# Editing a minibinder against a DUF3846 protein

The target is a DUF3846 domain-containing protein from Bacillales.

Target sequence: MNVYAINFNTKTFKIEADVHEIEYNNLDEQYEKLVELLNAEGLDVIDYNDDIAILVDDRGFEKKNNPVFEVKTEDNISCQLAGKLLFVRNIYNEESTDFGSITPQDVFHLKNNLLIALTGVLENTL

Starting binder: MLTLEEIIAILSIMISLAQNKIKSKEELFDFIEEKYKDEPELLKEILEYVEEQIDFYKPKFQQ

The two are predicted to dock like this:
Amino acid sequence: MNVYAINFNTKTFKIEADVHEIEYNNLDEQYEKLVELLNAEGLDVIDYNDDIAILVDDRGFEKKNNPVFEVKTEDNISCQLAGKLLFVRNIYNEESTDFGSITPQDVFHLKNNLLIALTGVLENTL
Amino acid sequence: MLTLEEIIAILSIMISLAQNKIKSKEELFDFIEEKYKDEPELLKEILEYVEEQIDFYKPKFQQ
């Protein structure tokens, strides 16, 4: 699956945005690959809109040197999120919502419409 | 050399201008040059940083 990632590199002081590809054989492996890509042990989910989910470290505010972003959802709801952000597609099934590949159209939409600002870096990194 | 606080301020300016649909790199640079005109050495560092980061915001400046 394709994943659009946004991060702040605290060594170069640059926002980095790229599409990564991960491979998996089942949903448990998908989860493990996503938390690995976050450099995390678990993840939280925030919906940007019905079609696009934001994945973030569920313990991101506990970690030194994590960037803090303020993100507005498409509904204009502001969220503060700590760490690397992953954008994936929501796949609606009858009994569950699963994660799927971010599409080129989704990335184009995000590049044009996503409101995201760096508000800080945790634990006084100068 | 830019501090983290200056970088956060610059990035906040860039997204704020993108929200107001300013359509060109020149408009962004003109705003930054006017804002920091009294600090020419800081302005040079700011413009270099903006040039490095513009690609992340470039689609937002194109309408």
């Amino acid at each position: 699956m394709n994943v659009y990632a946004i991060n702040f590199n605290t060594k170069t002081f640059k926002i980095e945005a790229d599409v990564h590809e991960i491979e998996y054989n089942n949903l448990d492996e998908q989860y493990e690959k996503l938390v690995e890509l976050l450099n995390a042990e678990g993840l939280d989910v925030i919906d940007y809109n019905d079609d696009i989910a934001i994945l973030v470290d569920d313990r991101g505010f506990e970690k030194k040197n994590n960037p803090v972003f303020e993100v507005k959802t498409e509904d204009n709801i502001s969220c503060q999120l700590a760490g690397k952000l992953l954008f994936v597609r929501n796949i609606y099934n009858e009994e569950s919502t699963d994660f799927g590949s971010i599409t080129p159209q989704d990335v184009f939409h995000l590049k044009n419409n996503l409101l995201i600002a760096l508000t800080g870096v945790l634990e006084n990194t100068l | 050399m830019l501090t983290l606080e200056e970088i956060i301020a610059i990035l906040s300016i860039m997204i704020s201008l993108a929200q107001n649909k300013i359509k060109s790199k020149e408009e962004l640079f003109d705003f930054i040059e006017e804002k920091y005109k009294d600090e020419p050495e800081l302005l040079k560092e700011i413009l270099e940083y903006v040039e490095e980061q513009i690609d992340f915001y470039k689609p937002k400046f194109q309408q």

All structures here are computed, and every statement about binding is a prediction drawn from them rather than a measurement.

## Helix 1 and the target's strands

The first variant, L4M, ranks worse than the starting design, our initial reference. The binder's L4, on helix 1, rests against the target's F8 and V121, while the methionine version cannot be placed reliably. A flexible, unbranched chain may fill this hydrophobic spot less well than leucine.

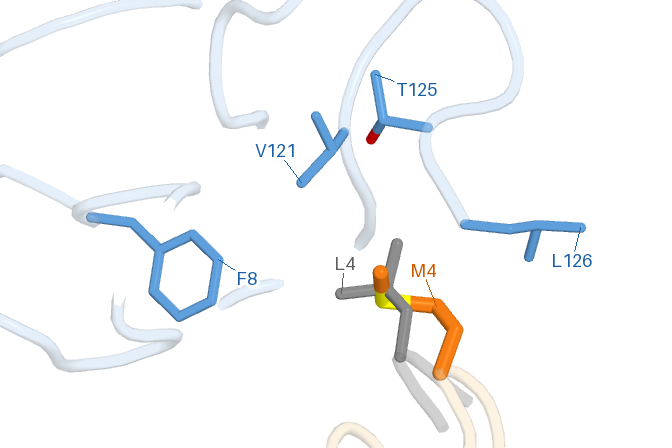
L4M overlaid on the reference pose near target F8, V121, T125 and L126, with the old side chain gray, the new one orange and target residues blue. Only one of the repeated predictions is pictured each time, with dashes for its possible hydrogen bonds; some don't hold up in repeat predictions, and the text doesn't count them.

I8V+Q53N is predicted to weaken binding. In the reference, the binder's I8 lies against target L118 and T119, and its Q53, on helix 3, leans on target K14 and hydrogen-bonds to the backbone of target I15. With both side chains shortened, the binding mode becomes uncertain, and this variant alone cannot say which edit is responsible.

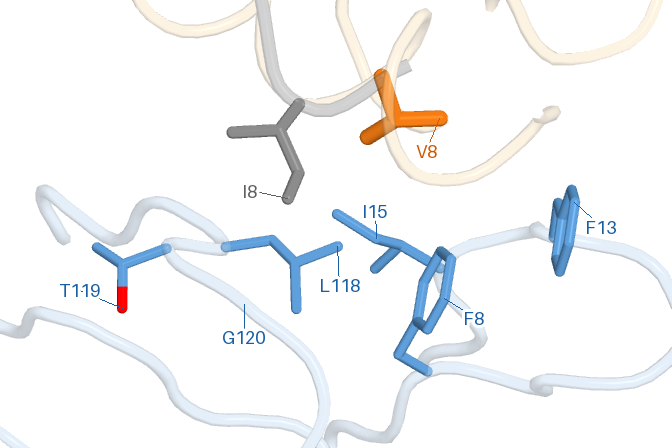
I8V overlaid on the reference pose beside target F8, F13, I15, L118, T119 and G120.

I15S+Y36F comes out ahead in the prediction and becomes the reference. On helix 1, the binder's I15 touched target L115; serine instead hydrogen-bonds to the backbone of target I116 and sits against A117. A small hydroxyl is well suited to pairing with a strand's backbone. Position 36, on helix 2, has no lasting target contact with either ring, so the serine is the likelier contributor, though it is not tested alone. Elsewhere, binder L11 and Y49 gain packing with target F8 and F13 respectively, while binder I8 and E52 lose theirs with L118 and K14.

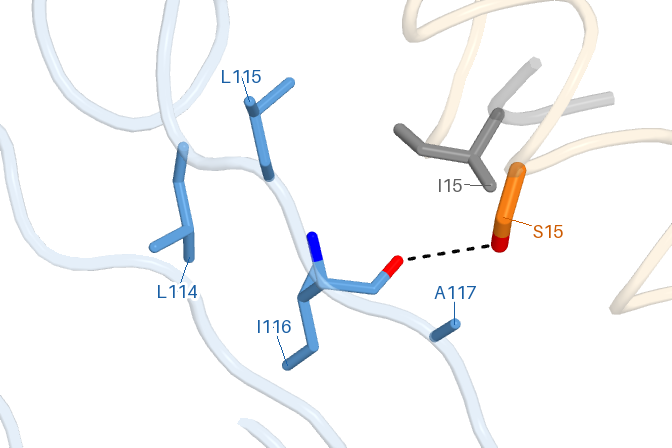
I15S with target L114, L115, I116 and A117.

E52Y ranks far worse. The binder's E52, on helix 3, forms a salt bridge with target K14, and with tyrosine there the model finds no dependable arrangement. Replacing the lysine's charged partner with a bulky neutral ring is a plausible cause.

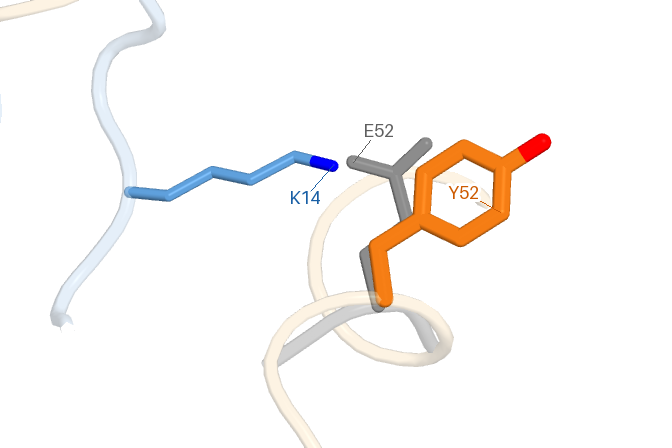
E52Y overlaid on the reference pose next to target K14.

I7F+Q19K is expected to reduce affinity sharply. The binder's I7 nestles against target F8 and F13, and Q19, in the loop after helix 1, touches target L115. The variant's placement is unresolved. A ring might crowd the two phenylalanines, or a charge might sit poorly beside the leucine.

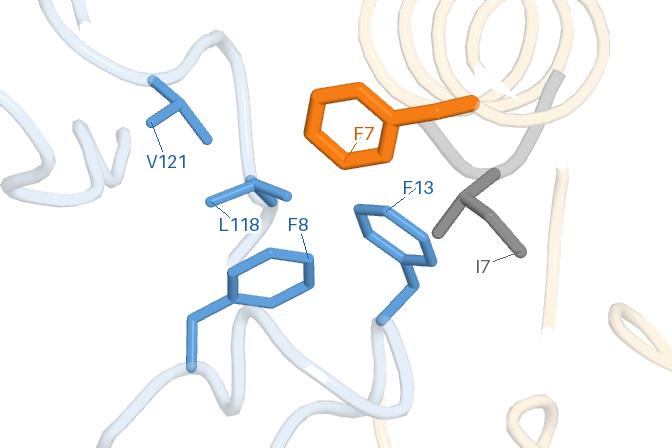
I7F among target F8, F13, L118 and V121.

On its own, I8V is predicted to strengthen binding, and it is carried forward. The binder's I8 had come to touch only target G120, whereas valine meets both T119 and G120. Glycine has no side chain, so a shorter residue may let the helix settle closer to the strand. Binder K60 also gains a hydrogen bond to the backbone of target L110. The E52 salt bridge is lost, so a design can advance without it.

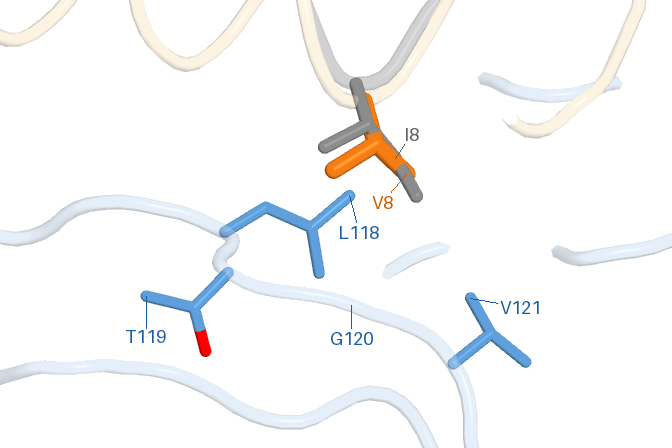
I8V beside target L118, T119, G120 and V121.

I7A falls far behind in the prediction. Alanine cannot offer target F8 and F13 the broad nonpolar surface of the binder's isoleucine, and the complex is no longer well defined. This position seems to need enough hydrophobic bulk to reach both rings.

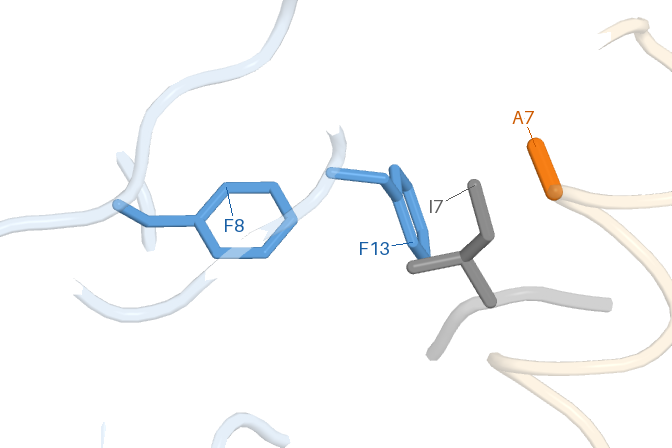
I7A facing target F8 and F13.

## Helix 3 and its neighbors across the interface

Q53N ranks much worse, with no trustworthy placement on the target. Asparagine keeps the amide of the binder's Q53 but is one carbon shorter, probably too short to lie along target K14 and still reach the backbone of target I15. This suggests that Q53N was also the liability in its earlier pairing with I8V.

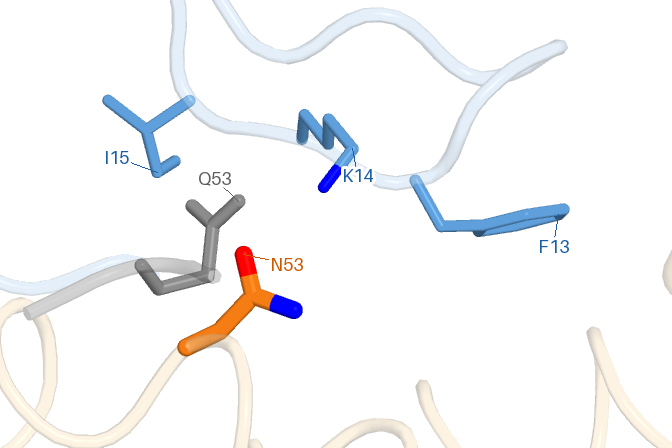
Q53N near target F13, K14 and I15.

V8L+Y57F is expected to reduce affinity. Binder L8 still touches target G120 but trades T119 for L118, while position 57 on helix 3 only grazes target I15 with either ring. The E52 salt bridge returns, but binder S15 loses its hydrogen bond to the backbone of target I116. The larger leucine may shift helix 1, which would fit valine's advantage over isoleucine, although Y57F could contribute too.

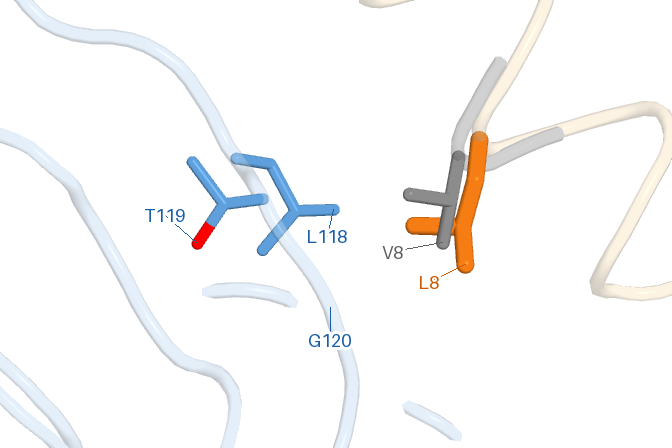
V8L against target L118, T119 and G120.

The prediction puts L4F+P59Y far behind the reference. The binder's L4 now contacts target F8, F13 and V121, and P59, late in helix 3, rests on target K111 and N112. Putting large rings at these two compact contacts leaves the docking uncertain, and either could be to blame.

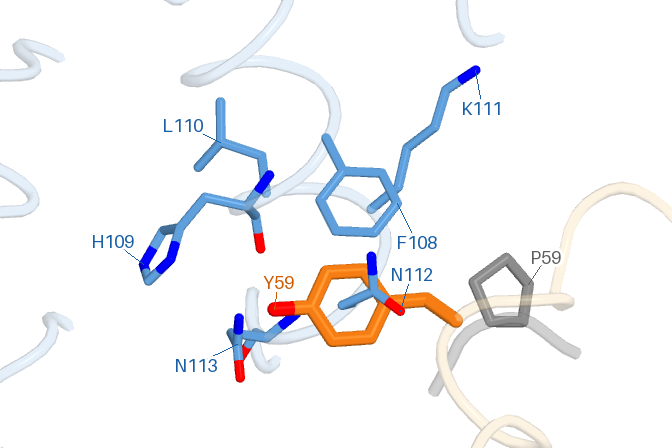
P59Y overlaid on the reference pose beside target F108, H109, L110, K111, N112 and N113.

E52R+P59L is predicted to weaken binding greatly, and the model cannot settle on a complex. The binder's E52 only brushes target K14 in this reference, but arginine would bring a like charge near that lysine. Leucine also replaces proline's rigid ring against target K111 and N112. The two effects cannot be separated.

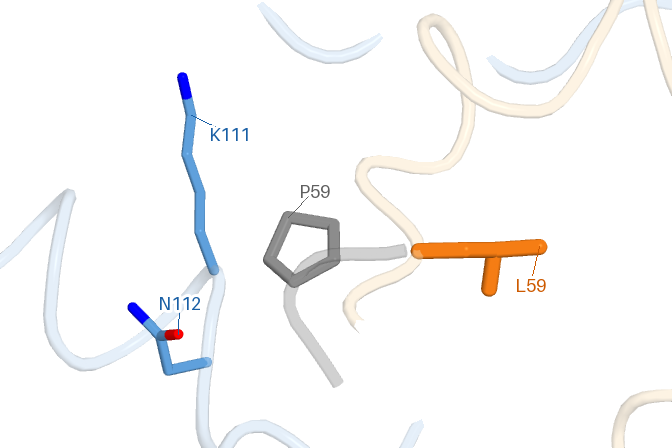
P59L overlaid on the reference pose near target K111 and N112.

## Around the target's F8 and F13

L4F alone ranks far worse, again without a credible binding mode, so the earlier pair did not need P59Y to fall behind. The binder's leucine fits among target F8, F13 and V121, where neither phenylalanine nor methionine has matched it. Shape appears to matter here as well as hydrophobicity.

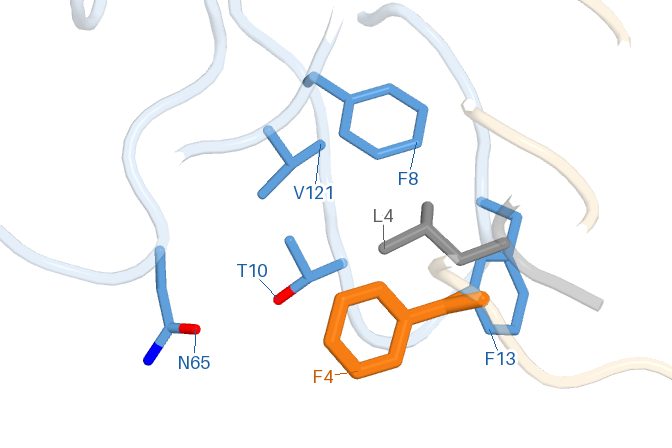
L4F with target F8, T10, F13, N65 and V121.

For L4V+Y49W, the expected loss of affinity is large. Valine shortens the binder's reach toward target F8, F13 and V121, and tryptophan removes the hydroxyl of Y49, the helix 3 residue that hydrogen-bonds to the backbone of target F13. Either change could explain why the variant finds no clear seat.

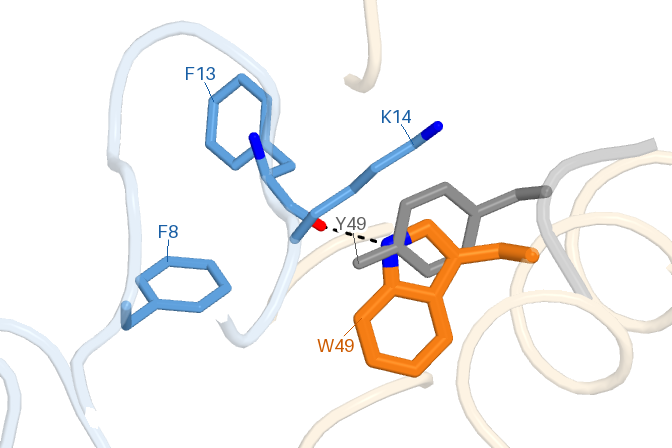
Y49W beside target F8, F13 and K14.

I7W+L11Y also comes out far behind in the prediction. These binder positions lie a turn apart on helix 1, with I7 against target F8 and F13 and L11 against target F8 and I15. No reliable complex emerges, perhaps because two large aromatics overfill a surface that suits branched aliphatic chains.

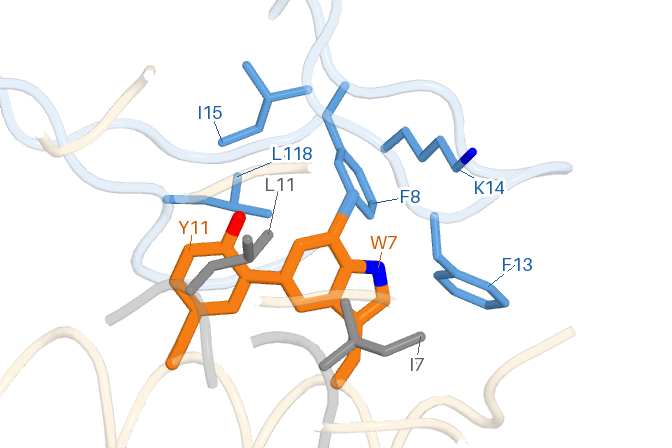
I7W and L11Y among target F8, F13, K14, I15 and L118.

L2V ranks much worse and leaves the binder's position in doubt. The binder's L2, in the loop before helix 1, makes only glancing contact with target F13, which does not explain so large a drop.

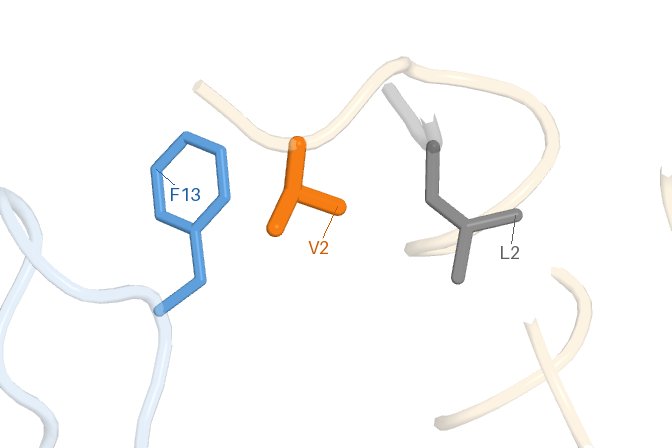
L2V overlaid on the reference pose near target F13.

## Polar contacts and the ends of the binder

Y49V+K60W is expected to reduce affinity substantially. The binder's Y49 hydrogen-bonds to the backbone of target F13, and K60, at the end of helix 3, does the same with target L110, K111 and L114. Valine has no hydrogen-bonding side chain, and tryptophan cannot mimic lysine's flexible, charged tip. The docking becomes ambiguous, plausibly through either loss.

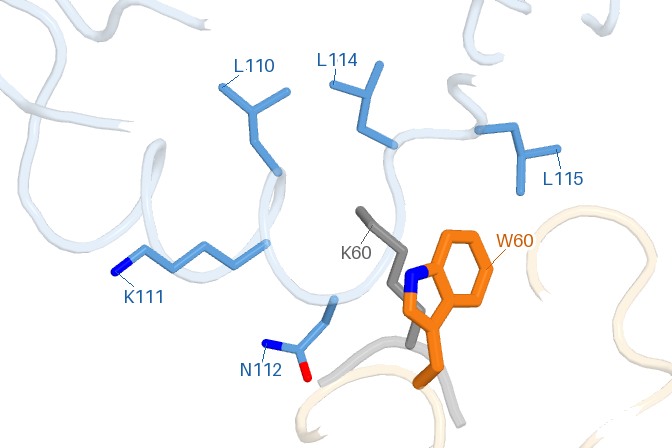
K60W overlaid on the reference pose by target L110, K111, N112, L114 and L115.

E52W is predicted to weaken binding markedly, with no convincing fit to the target. The binder's glutamate hardly touches target K14 in the reference, so a broken salt bridge is an incomplete explanation. Tyrosine, arginine and tryptophan are all larger and all lack the negative charge, so either size or charge could matter.

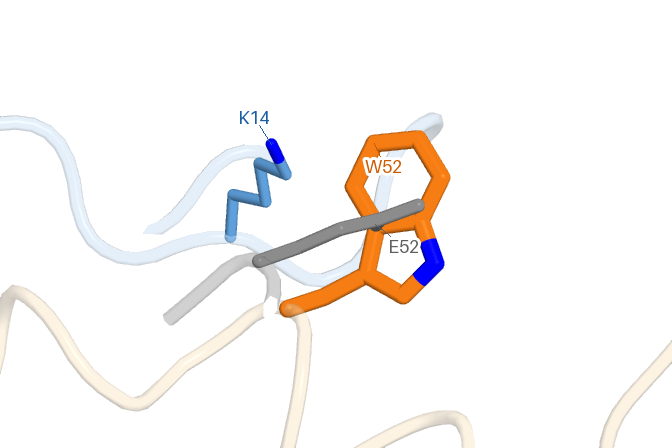
E52W next to target K14.

Q62K ranks far better and becomes the reference. This position in the binder's C-terminal tail has no sustained target contact before or after the edit. Instead, binder K21, in the loop after helix 1, gains a hydrogen bond to target N112. The effect seems indirect, and the contacts do not show how it arises.

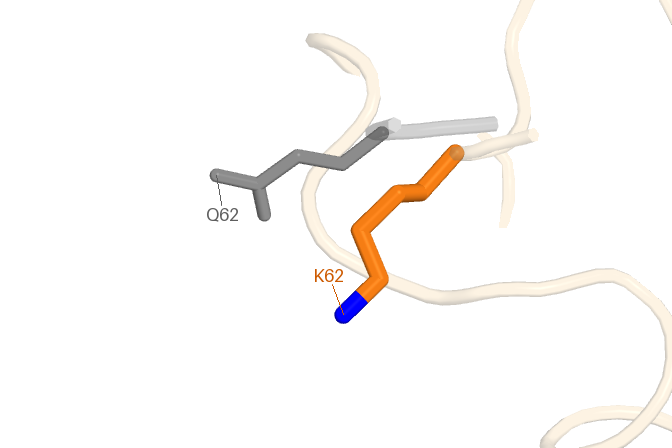
Q62K, with no target residue close enough to draw.

E5Q comes out far behind in the prediction. Neither side chain at this helix 1 position keeps contact with the target, yet the bond between binder K21 and target N112 disappears. The link is unexplained, but since E5Q and Q62K both make the binder more positive, net charge alone does not account for their outcomes.

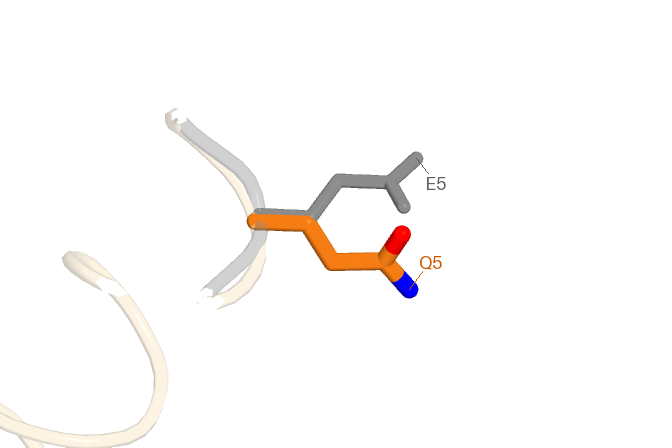
E5Q, with no target residue near enough to show.

## What this target wants from a binder

The best design carries I8V, I15S, Y36F and Q62K. It ranks far better than the start, and its interface is modelled with confidence.

Final binder: MLTLEEIVAILSIMSSLAQNKIKSKEELFDFIEEKFKDEPELLKEILEYVEEQIDFYKPKFKQ

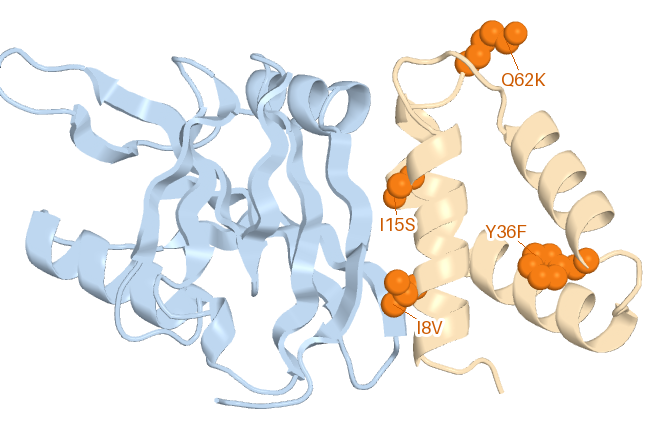
The final complex, with the target pale blue, the binder pale orange and the side chains that differ from the start as orange spheres.

On helix 1, the predictions favor medium-sized, branched hydrophobic residues: binder L4, I7 and L11 together cover target F8, F13, I15, L118 and V121. Smaller side chains are preferred further along the target's strand, with binder V8 against T119 and G120, and binder S15 bonding to the backbone of I116.

On helix 3, they favor polar groups long enough to reach the target's backbone: binder Y49 to F13, Q53 to I15, and K60 to L110, K111 and L114. Binder E52 pairs with target K14 in the final model, and P59 rests on K111 and N112. Binder F56, never edited, spans target I6, I15, A17 and I116. Outside the helices, binder K21 bonds to target N112.

The predictions argue against adding large aromatics at the interface, shortening binder I7 or Q53, and replacing E52 with something bulky. They also favor keeping binder L2, E5 and K62, a reminder that residues with little or no target contact can still shift the computed outcome greatly.